Engineer: The target is NADPH oxidoreductase from Hexamita inflata: MKTIIVLFHPAPDKSHRNALIQSHLQQLHNITYHIISQQPFDPIYEQTLLKQFDRIIFQYPLYNYNIPGIGKLYLDAVLDKKLFRNKWLRIIITTGQPRMFYKTKLIQTVFKSWECVSELCGFVFEDPFVLFGLQKESKIIELKKILKR

The starting binder is this nanobody, numbered sequentially: DVQLVESGGGLVQAGGSLRVSCAASGRTSNLLIMGWFRQAPGKEREFVAAISVFGSNTYYADSVKGRFTISRDSAKNTVYLQMNSLKPEDTAVYYCAASKVSDYLKLDKPSTYDYWGQGTQVTVSS

Folding the sequences together gives this model.
């Protein structure tokens, strides 16, 4: 499955966890990384690019239970109703704190919001992936096996 | 995997023009960026130009802006660098590069590019 990962990596965040995920996943022949750190970007070009792939993954660090500001700007400009019919959507989220610092209900709200976005755009929504603080590379290796196909 | 083959280098007088080409073959379907770097003797490899594979977005080093034009033929999976108003300081080995990783802030970094050609010599006589 031809896959693009759009990484929202705002400088100077220097997220070690997102870089670690990238180092593992970009080894896969079917994975392409596209990094968005700041404006400007051309929404028409971005839409044309994303259409070339069967699966789109948005990867980002969780800031205040939400996507970083540059990610929000990208999504508002690039995602459009029914534009991605018959494409798969997956989310990769990293956190700074360990799992126990996050309320399950609030994390589930983030996933539900993405499920709604997925429906509006015509995506098939895949299970979200979260790498919490202190979680190890073994969880990334599990995701890598899932994304090989 | 991906193979890049440059052609079209040679000797040209200052003020003249030259066009170099880079043909990509192999697993090219996931390439996002293709570009050109150059290296003069005793110097570090420097960025010249890059082009997005899915569109016409082009990027240039300040030293070549207005004189060089990067373009792509998607049907032939080939990238061109048209070099006009050539100067002796443009003398270098020109390398084609390509990547499956796109980062608009790092297009000028050699470490951004996964694949490299063998290079083609461009010599500009005064």
């Amino acid at each position: 499955m031809k896959t693009i990962i759009v990484l929202f990596h705002p400088a100077p965040d220097k997220s070690h966890r997102n870089a670690l995920i990238q180092s593992h996943l970009q080894q896969l022949h079917n994975i392409t990384y596209h990094i968005i750190s700041q404006q400007p970007f051309d929404p028409i070009y971005e839409q044309t690019l994303l259409k070339q792939f069967d699966r789109i993954i948005f990867q980002y660090p969780l800031y205040n239970y939400n996507i970083p500001g540059i990610g929000k700007l990208y999504l508002d400009a690039v995602l459009d109703k029914k534009l991605f019919r018959n494409k798969w959507l997956r989310i990769i989220i990293t956190t700074g704190q360990p799992r126990m610092f996050y309320k399950t209900k609030l994390i589930q709200t983030v996933f539900k919001s993405w499920e709604c976005v997925s429906e509006l755009c015509g995506f098939v929504f895949e299970d979200p992936f979260v790498l919490f603080g202190l979680q190890k590379e073994s969880k990334i290796i599990e995701l890598k096996k899932i994304l090989k196909r | 995997d991906v193979q890049l083959v440059e052609s079209g280098g040679g000797l040209v007088q200052a003020g003249g023009s030259l066009r170099v080409s880079c043909a990509a073959s192999g697993r090219t379907s996931n390439l996002l960026i293709m570009g050109w770097f150059r290296q003069a003797p005793g110097k570090e490899r420097e960025f010249v130009a890059a082009i997005s594979v899915f569109g016409s977005n082009t990027y240039y080093a300040d030293s070549v802006k207005g004189r060089f034009t990067i373009s792509r033929d998607s049907a032939k999976n080939t990238v061109y660098l048209q070099m006009n108003s050539l100067k002796p300081e443009d003398t270098a080995v020109y390398y084609c590069a390509a990547s499956k990783v796109s980062d608009y802030l790092k297009l000028d970094k050699p470490s951004t590019y996964d694949y490299w050609g063998q290079g083609t010599q461009v010599t500009v006589s005064s």

Analyst: Every structure and effect here comes from a computed prediction of the interface, not from measurement.

Engineer: Suppose F54G and N57W go into the binder. What happens to its binding?

Analyst: It probably weakens. In CDR2, F54 rests against target L49 and Q52, while N57 only grazes target Y45. The mutant has no reliable pose. Glycine may give up useful packing, but tryptophan's bulk could also be responsible. The starting design remains the baseline.

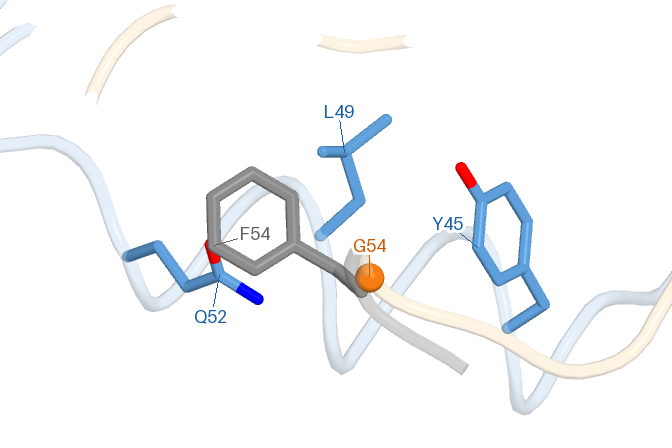
F54G near target Y45, L49 and Q52, with the old side chain in gray, the new residue in orange and target residues in blue. The close-ups each come from a single predicted structure, whose polar contacts are dashed; the text follows the consensus of the predictions, so the two can differ.

Engineer: Does the Y104L mutant gain or lose affinity against the baseline?

Analyst: It is predicted to lose affinity. Y104, in CDR3, lies against target H34 and I36 and hydrogen-bonds to E46. The mutant cannot be placed confidently, but leucine has neither ring nor hydroxyl, so either loss could matter. Tyrosine stays.

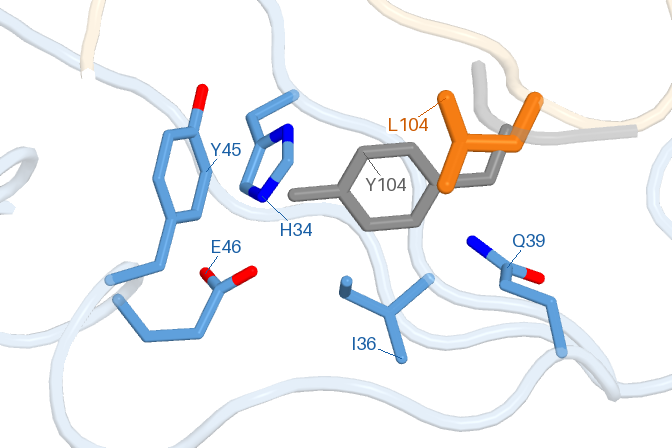
Y104L beside target H34, I36 and E46.

Engineer: Do R27L and S52V leave binding better or worse?

Analyst: Neither; predicted binding is about equal. In CDR1, R27 contacts and hydrogen-bonds to target H29, which leucine only brushes. In CDR2, valine meets target Y45 as serine does. The arginine's hydrogen bond seems dispensable, unless valine compensates for it. Neither mutation is kept.

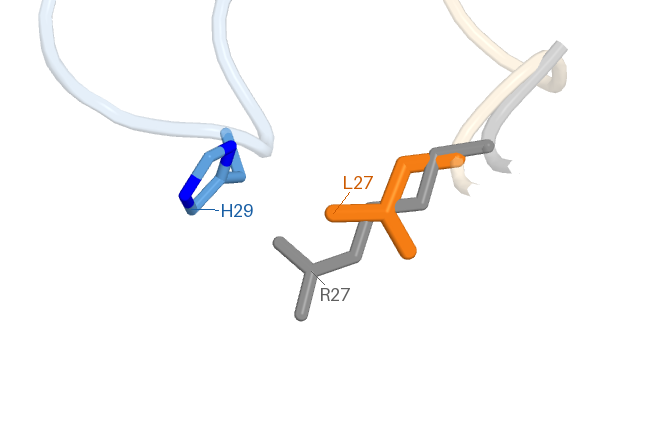
R27L next to target H29.

Engineer: Suppose L32I and T112S are introduced. What happens?

Analyst: Binding likely improves a great deal, and this becomes the baseline. L32 in CDR1 touches target T32, whereas isoleucine also reaches H34 and L49, bridging a strand and a helix. Binder position 112, in CDR3, has no consistent contact either way. Binder N30 trades a hydrogen bond to the target's H29 backbone for one to T32, and binder F54 picks up target F53. A snugger isoleucine is the plausible cause, though neither mutation is tested alone.

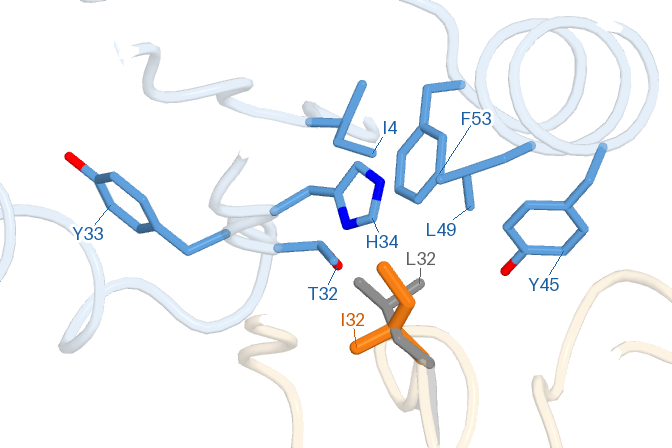
L32I among target T32, H34, L49 and F53.

Engineer: Explain whether N30F with V101R gains or loses affinity.

Analyst: It loses heavily in the prediction. Binder N30, in CDR1, sits against the target's own N30 and hydrogen-bonds to target T32 through both backbone and side chain. V101, in CDR3, leans on target Y33. No dependable pose emerges for the mutant. Phenylalanine cannot make that side-chain bond, and arginine puts length and charge at a compact hydrophobic contact, so either could hurt. Both are dropped.

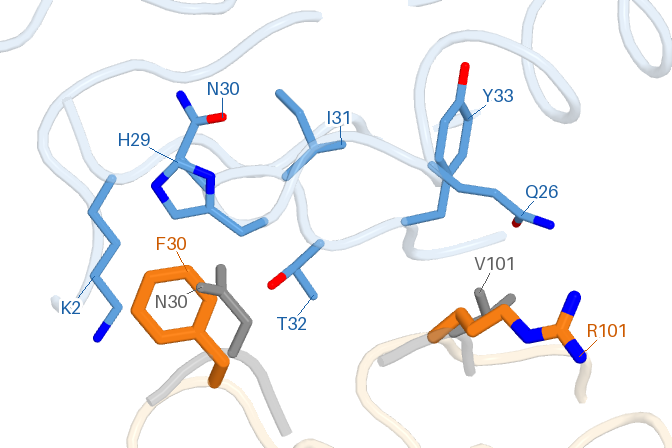
N30F and V101R with target N30, T32 and Y33.

Engineer: Tell me whether G55D makes binding better or worse.

Analyst: Worse, as modelled, so glycine stays. G55 in CDR2 hardly reaches target Y45. Aspartate packs against that ring, and binder S52 gains a hydrogen bond to the same tyrosine. These added contacts do not explain the decline, though partly burying a charge or losing glycine's flexibility might.

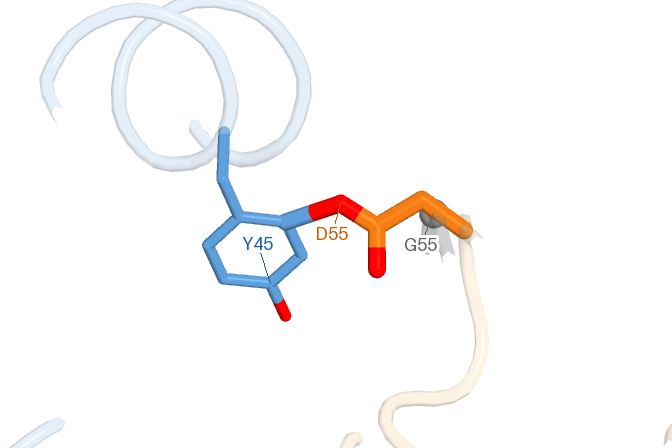
G55D beside target Y45.

Engineer: What would happen with R27K and D103F?

Analyst: Binding would probably weaken sharply. In the baseline, R27 touches target H29, and D103 in CDR3 lies against target I35. The mutant's placement is uncertain. Lysine preserves the charge, while phenylalanine replaces a small acid with a large ring, making it the likelier culprit, but the pair cannot settle that. The baseline stands.

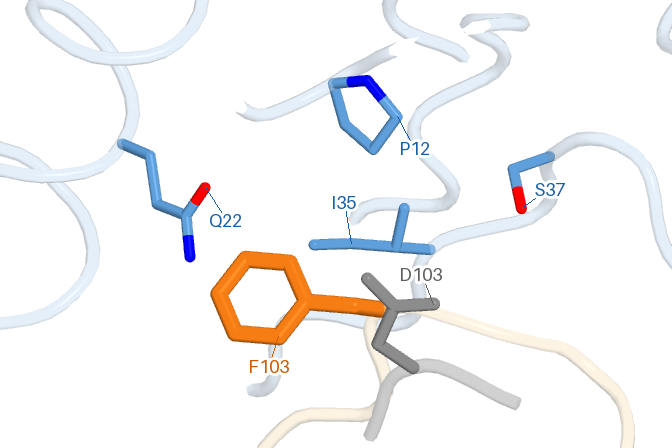
D103F near target Q22, I35 and S37.

Engineer: Does F54I gain or lose affinity?

Analyst: It gains predicted affinity and joins the baseline. Phenylalanine contacts target L49, Q52 and F53. Isoleucine gives up F53 but adds Y45 and T48, following one face of the target helix. Binder Y104 also gains a hydrogen bond to target H34. A branched aliphatic side chain appears to fit this face better than a flat ring.

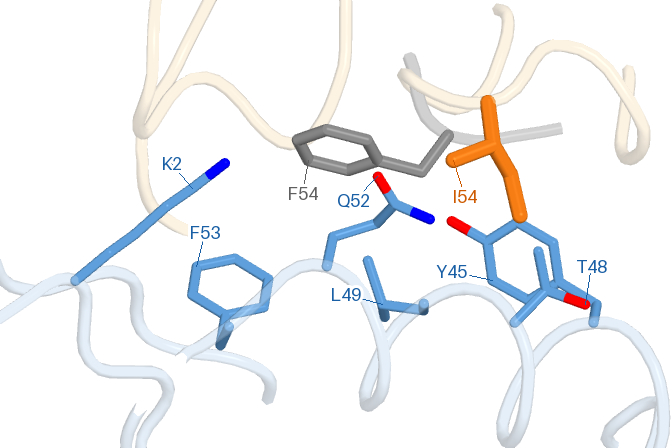
F54I with target Y45, T48, L49, Q52 and F53.

Engineer: Is binding better or worse with D103W?

Analyst: Far worse, by prediction, so aspartate stays. D103 rests on target I35, and the tryptophan mutant yields no trustworthy pose. Together with the phenylalanine result, this suggests that the site has little room for a large ring, or benefits from the acid.

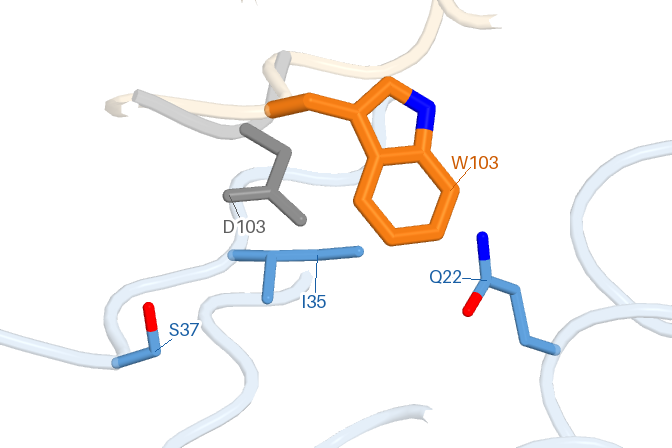
D103W near target Q22, I35 and S37.

Engineer: Suppose the binder takes S52T and I54D. What follows?

Analyst: Binding likely falls steeply, and neither is kept. Threonine preserves serine's contact with target Y45. Aspartate also holds Y45, but loses isoleucine's contacts with target T48, L49 and Q52, and the hydrogen bond from binder Y104 to target H34 disappears. A short, charged side chain probably covers this helix poorly, although threonine may contribute.

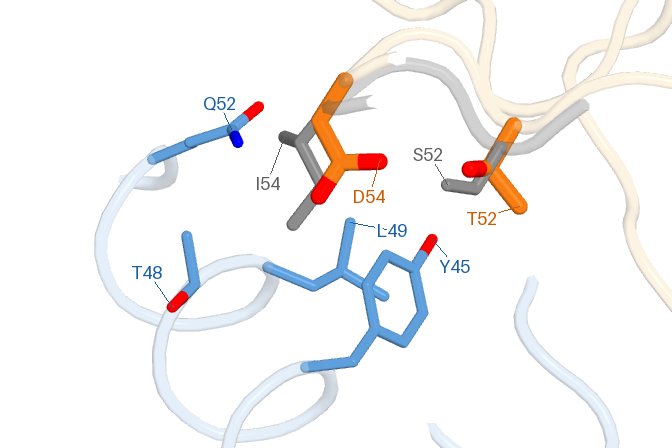
I54D and S52T facing target Y45, T48, L49 and Q52.

Engineer: Explain whether L105N gains or loses affinity.

Analyst: It is expected to lose affinity. L105 in CDR3 lies against target Q38, in a loop. Asparagine keeps that contact and adds hydrogen bonds to target S37 and Q38, so the contacts alone do not account for the loss. Perhaps those bonds fail to repay the cost of stripping water from the amide. Leucine stays.

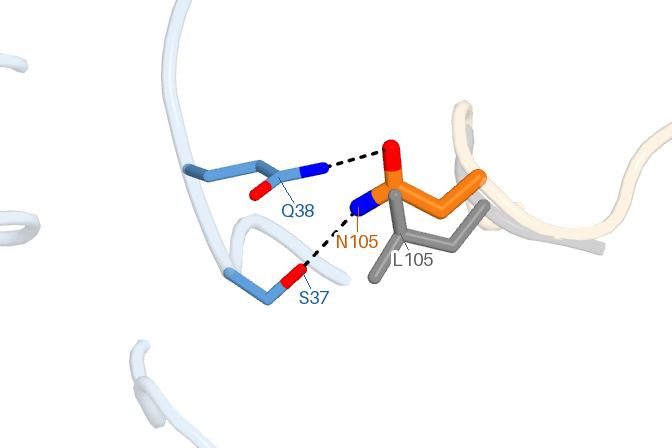
L105N beside target S37 and Q38.

Engineer: Does I54L leave binding better or worse?

Analyst: Neither; modelled binding looks about equal. Leucine covers target Y45, T48, L49 and Q52 as isoleucine does, although binder Y104 loses its hydrogen bond to target H34. Size and hydrophobicity seem to matter more here than where the side chain branches. The baseline keeps isoleucine.

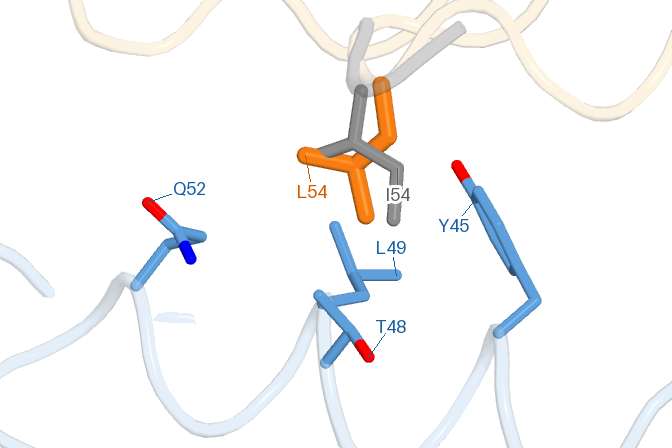
I54L against target Y45, T48, L49 and Q52.

Engineer: If N57S is introduced, what happens to binding?

Analyst: It probably weakens. In this baseline, N57 packs against target Y45, which serine only skims. The shorter side chain seems to lack the reach, and asparagine is retained.

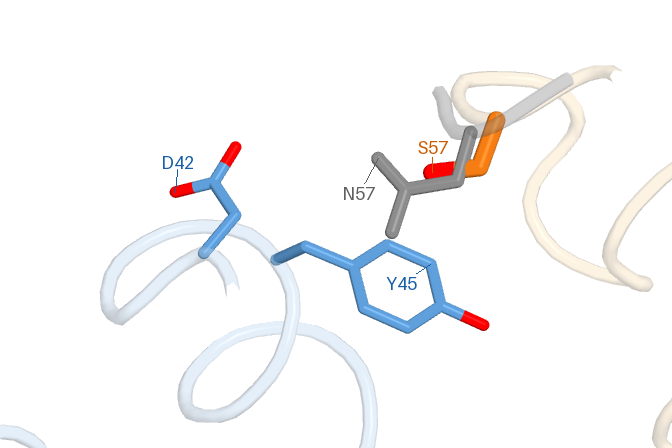
N57S near target D42 and Y45.

Engineer: Does the V101K mutant gain or lose affinity?

Analyst: It suffers a large computed loss, so valine stays. V101 sits against target Y33, while the lysine mutant has no convincing pose. This single mutation echoes the earlier pair containing arginine, suggesting that long, positive side chains suit this spot poorly.

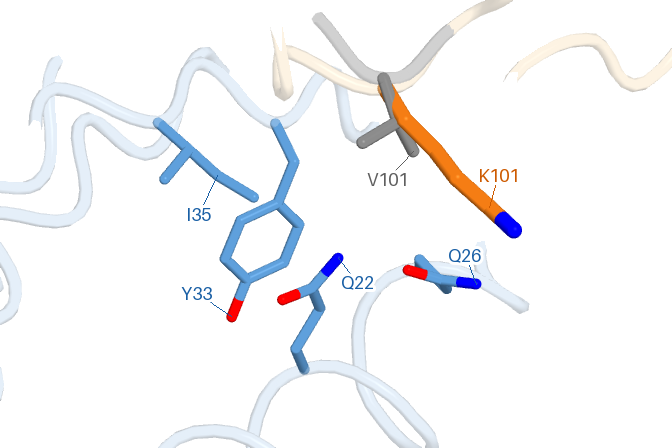
V101K, laid onto the earlier design's pose, with target Q22, Q26, Y33 and I35.

Engineer: Tell me whether I54F with K100P binds better or worse.

Analyst: Worse, in the prediction, and neither is adopted. Phenylalanine regains target F53 but loses Y45 and T48. In CDR3, proline keeps K100's backbone hydrogen bond with target Y33. Binder N30 shifts from target N30 to H29 and I31, and binder S29 loses its backbone bond to target K2. Undoing the favorable F54I plausibly explains the decline, while proline's share is unknown.

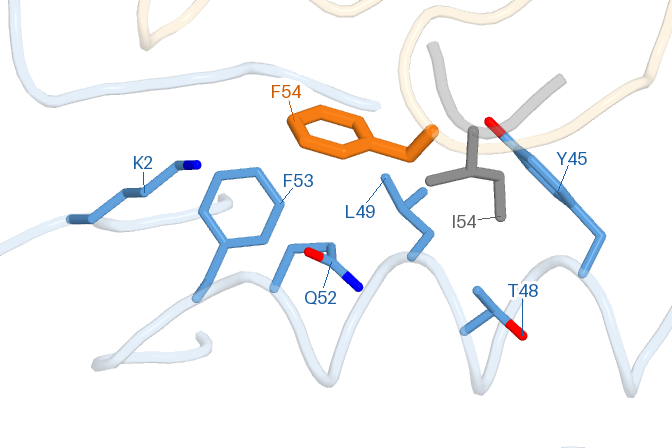
I54F with target Y45, T48, L49, Q52 and F53.

Engineer: Which design comes out best overall?

Analyst: The one carrying L32I, F54I and T112S. It is predicted to bind far better than the start, with moderate confidence in its interface. Its sequence is: DVQLVESGGGLVQAGGSLRVSCAASGRTSNLIIMGWFRQAPGKEREFVAAISVIGSNTYYADSVKGRFTISRDSAKNTVYLQMNSLKPEDTAVYYCAASKVSDYLKLDKPSSYDYWGQGTQVTVSS

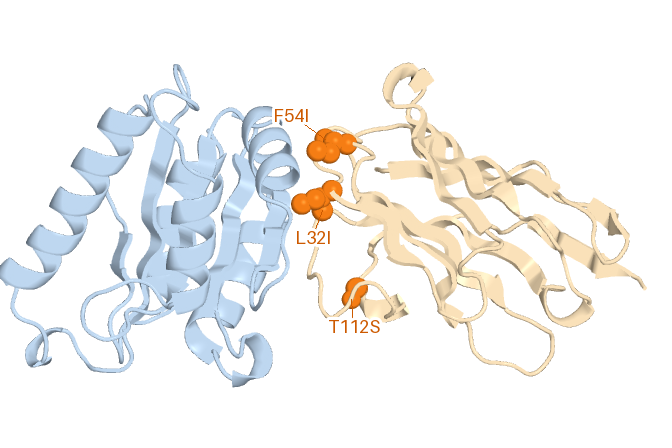
The final complex, with the target pale blue, the binder pale orange and the side chains changed by L32I, F54I and T112S as orange spheres.

Engineer: What does this target want from a binder?

Analyst: The predictions favor a CDR3 that pairs with the target strand at Y33 and I35 through the backbones of binder K100 and S102. Around that pairing, they favor compact V101 on target Y33, small, acidic D103 on target I35 and hydrophobic L105 on target Q38. Binder Y104 supplies a ring and hydroxyl for target H34, I36 and E46. Binder K106 forms a salt bridge with target D13, though its importance is untested.

They also favor medium aliphatic side chains around target L49: isoleucine or leucine at binder position 54, and probably isoleucine at 32. Binder N57 reaches target Y45, and binder N30 hydrogen-bonds to target T32.

On the binder, they argue against long positive residues at 101, large aromatics at 103, leucine at 104, serine at 57, aspartate at 55 and probably glycine or aspartate at 54. As G55D and L105N show, extra hydrogen bonds need not improve predicted binding.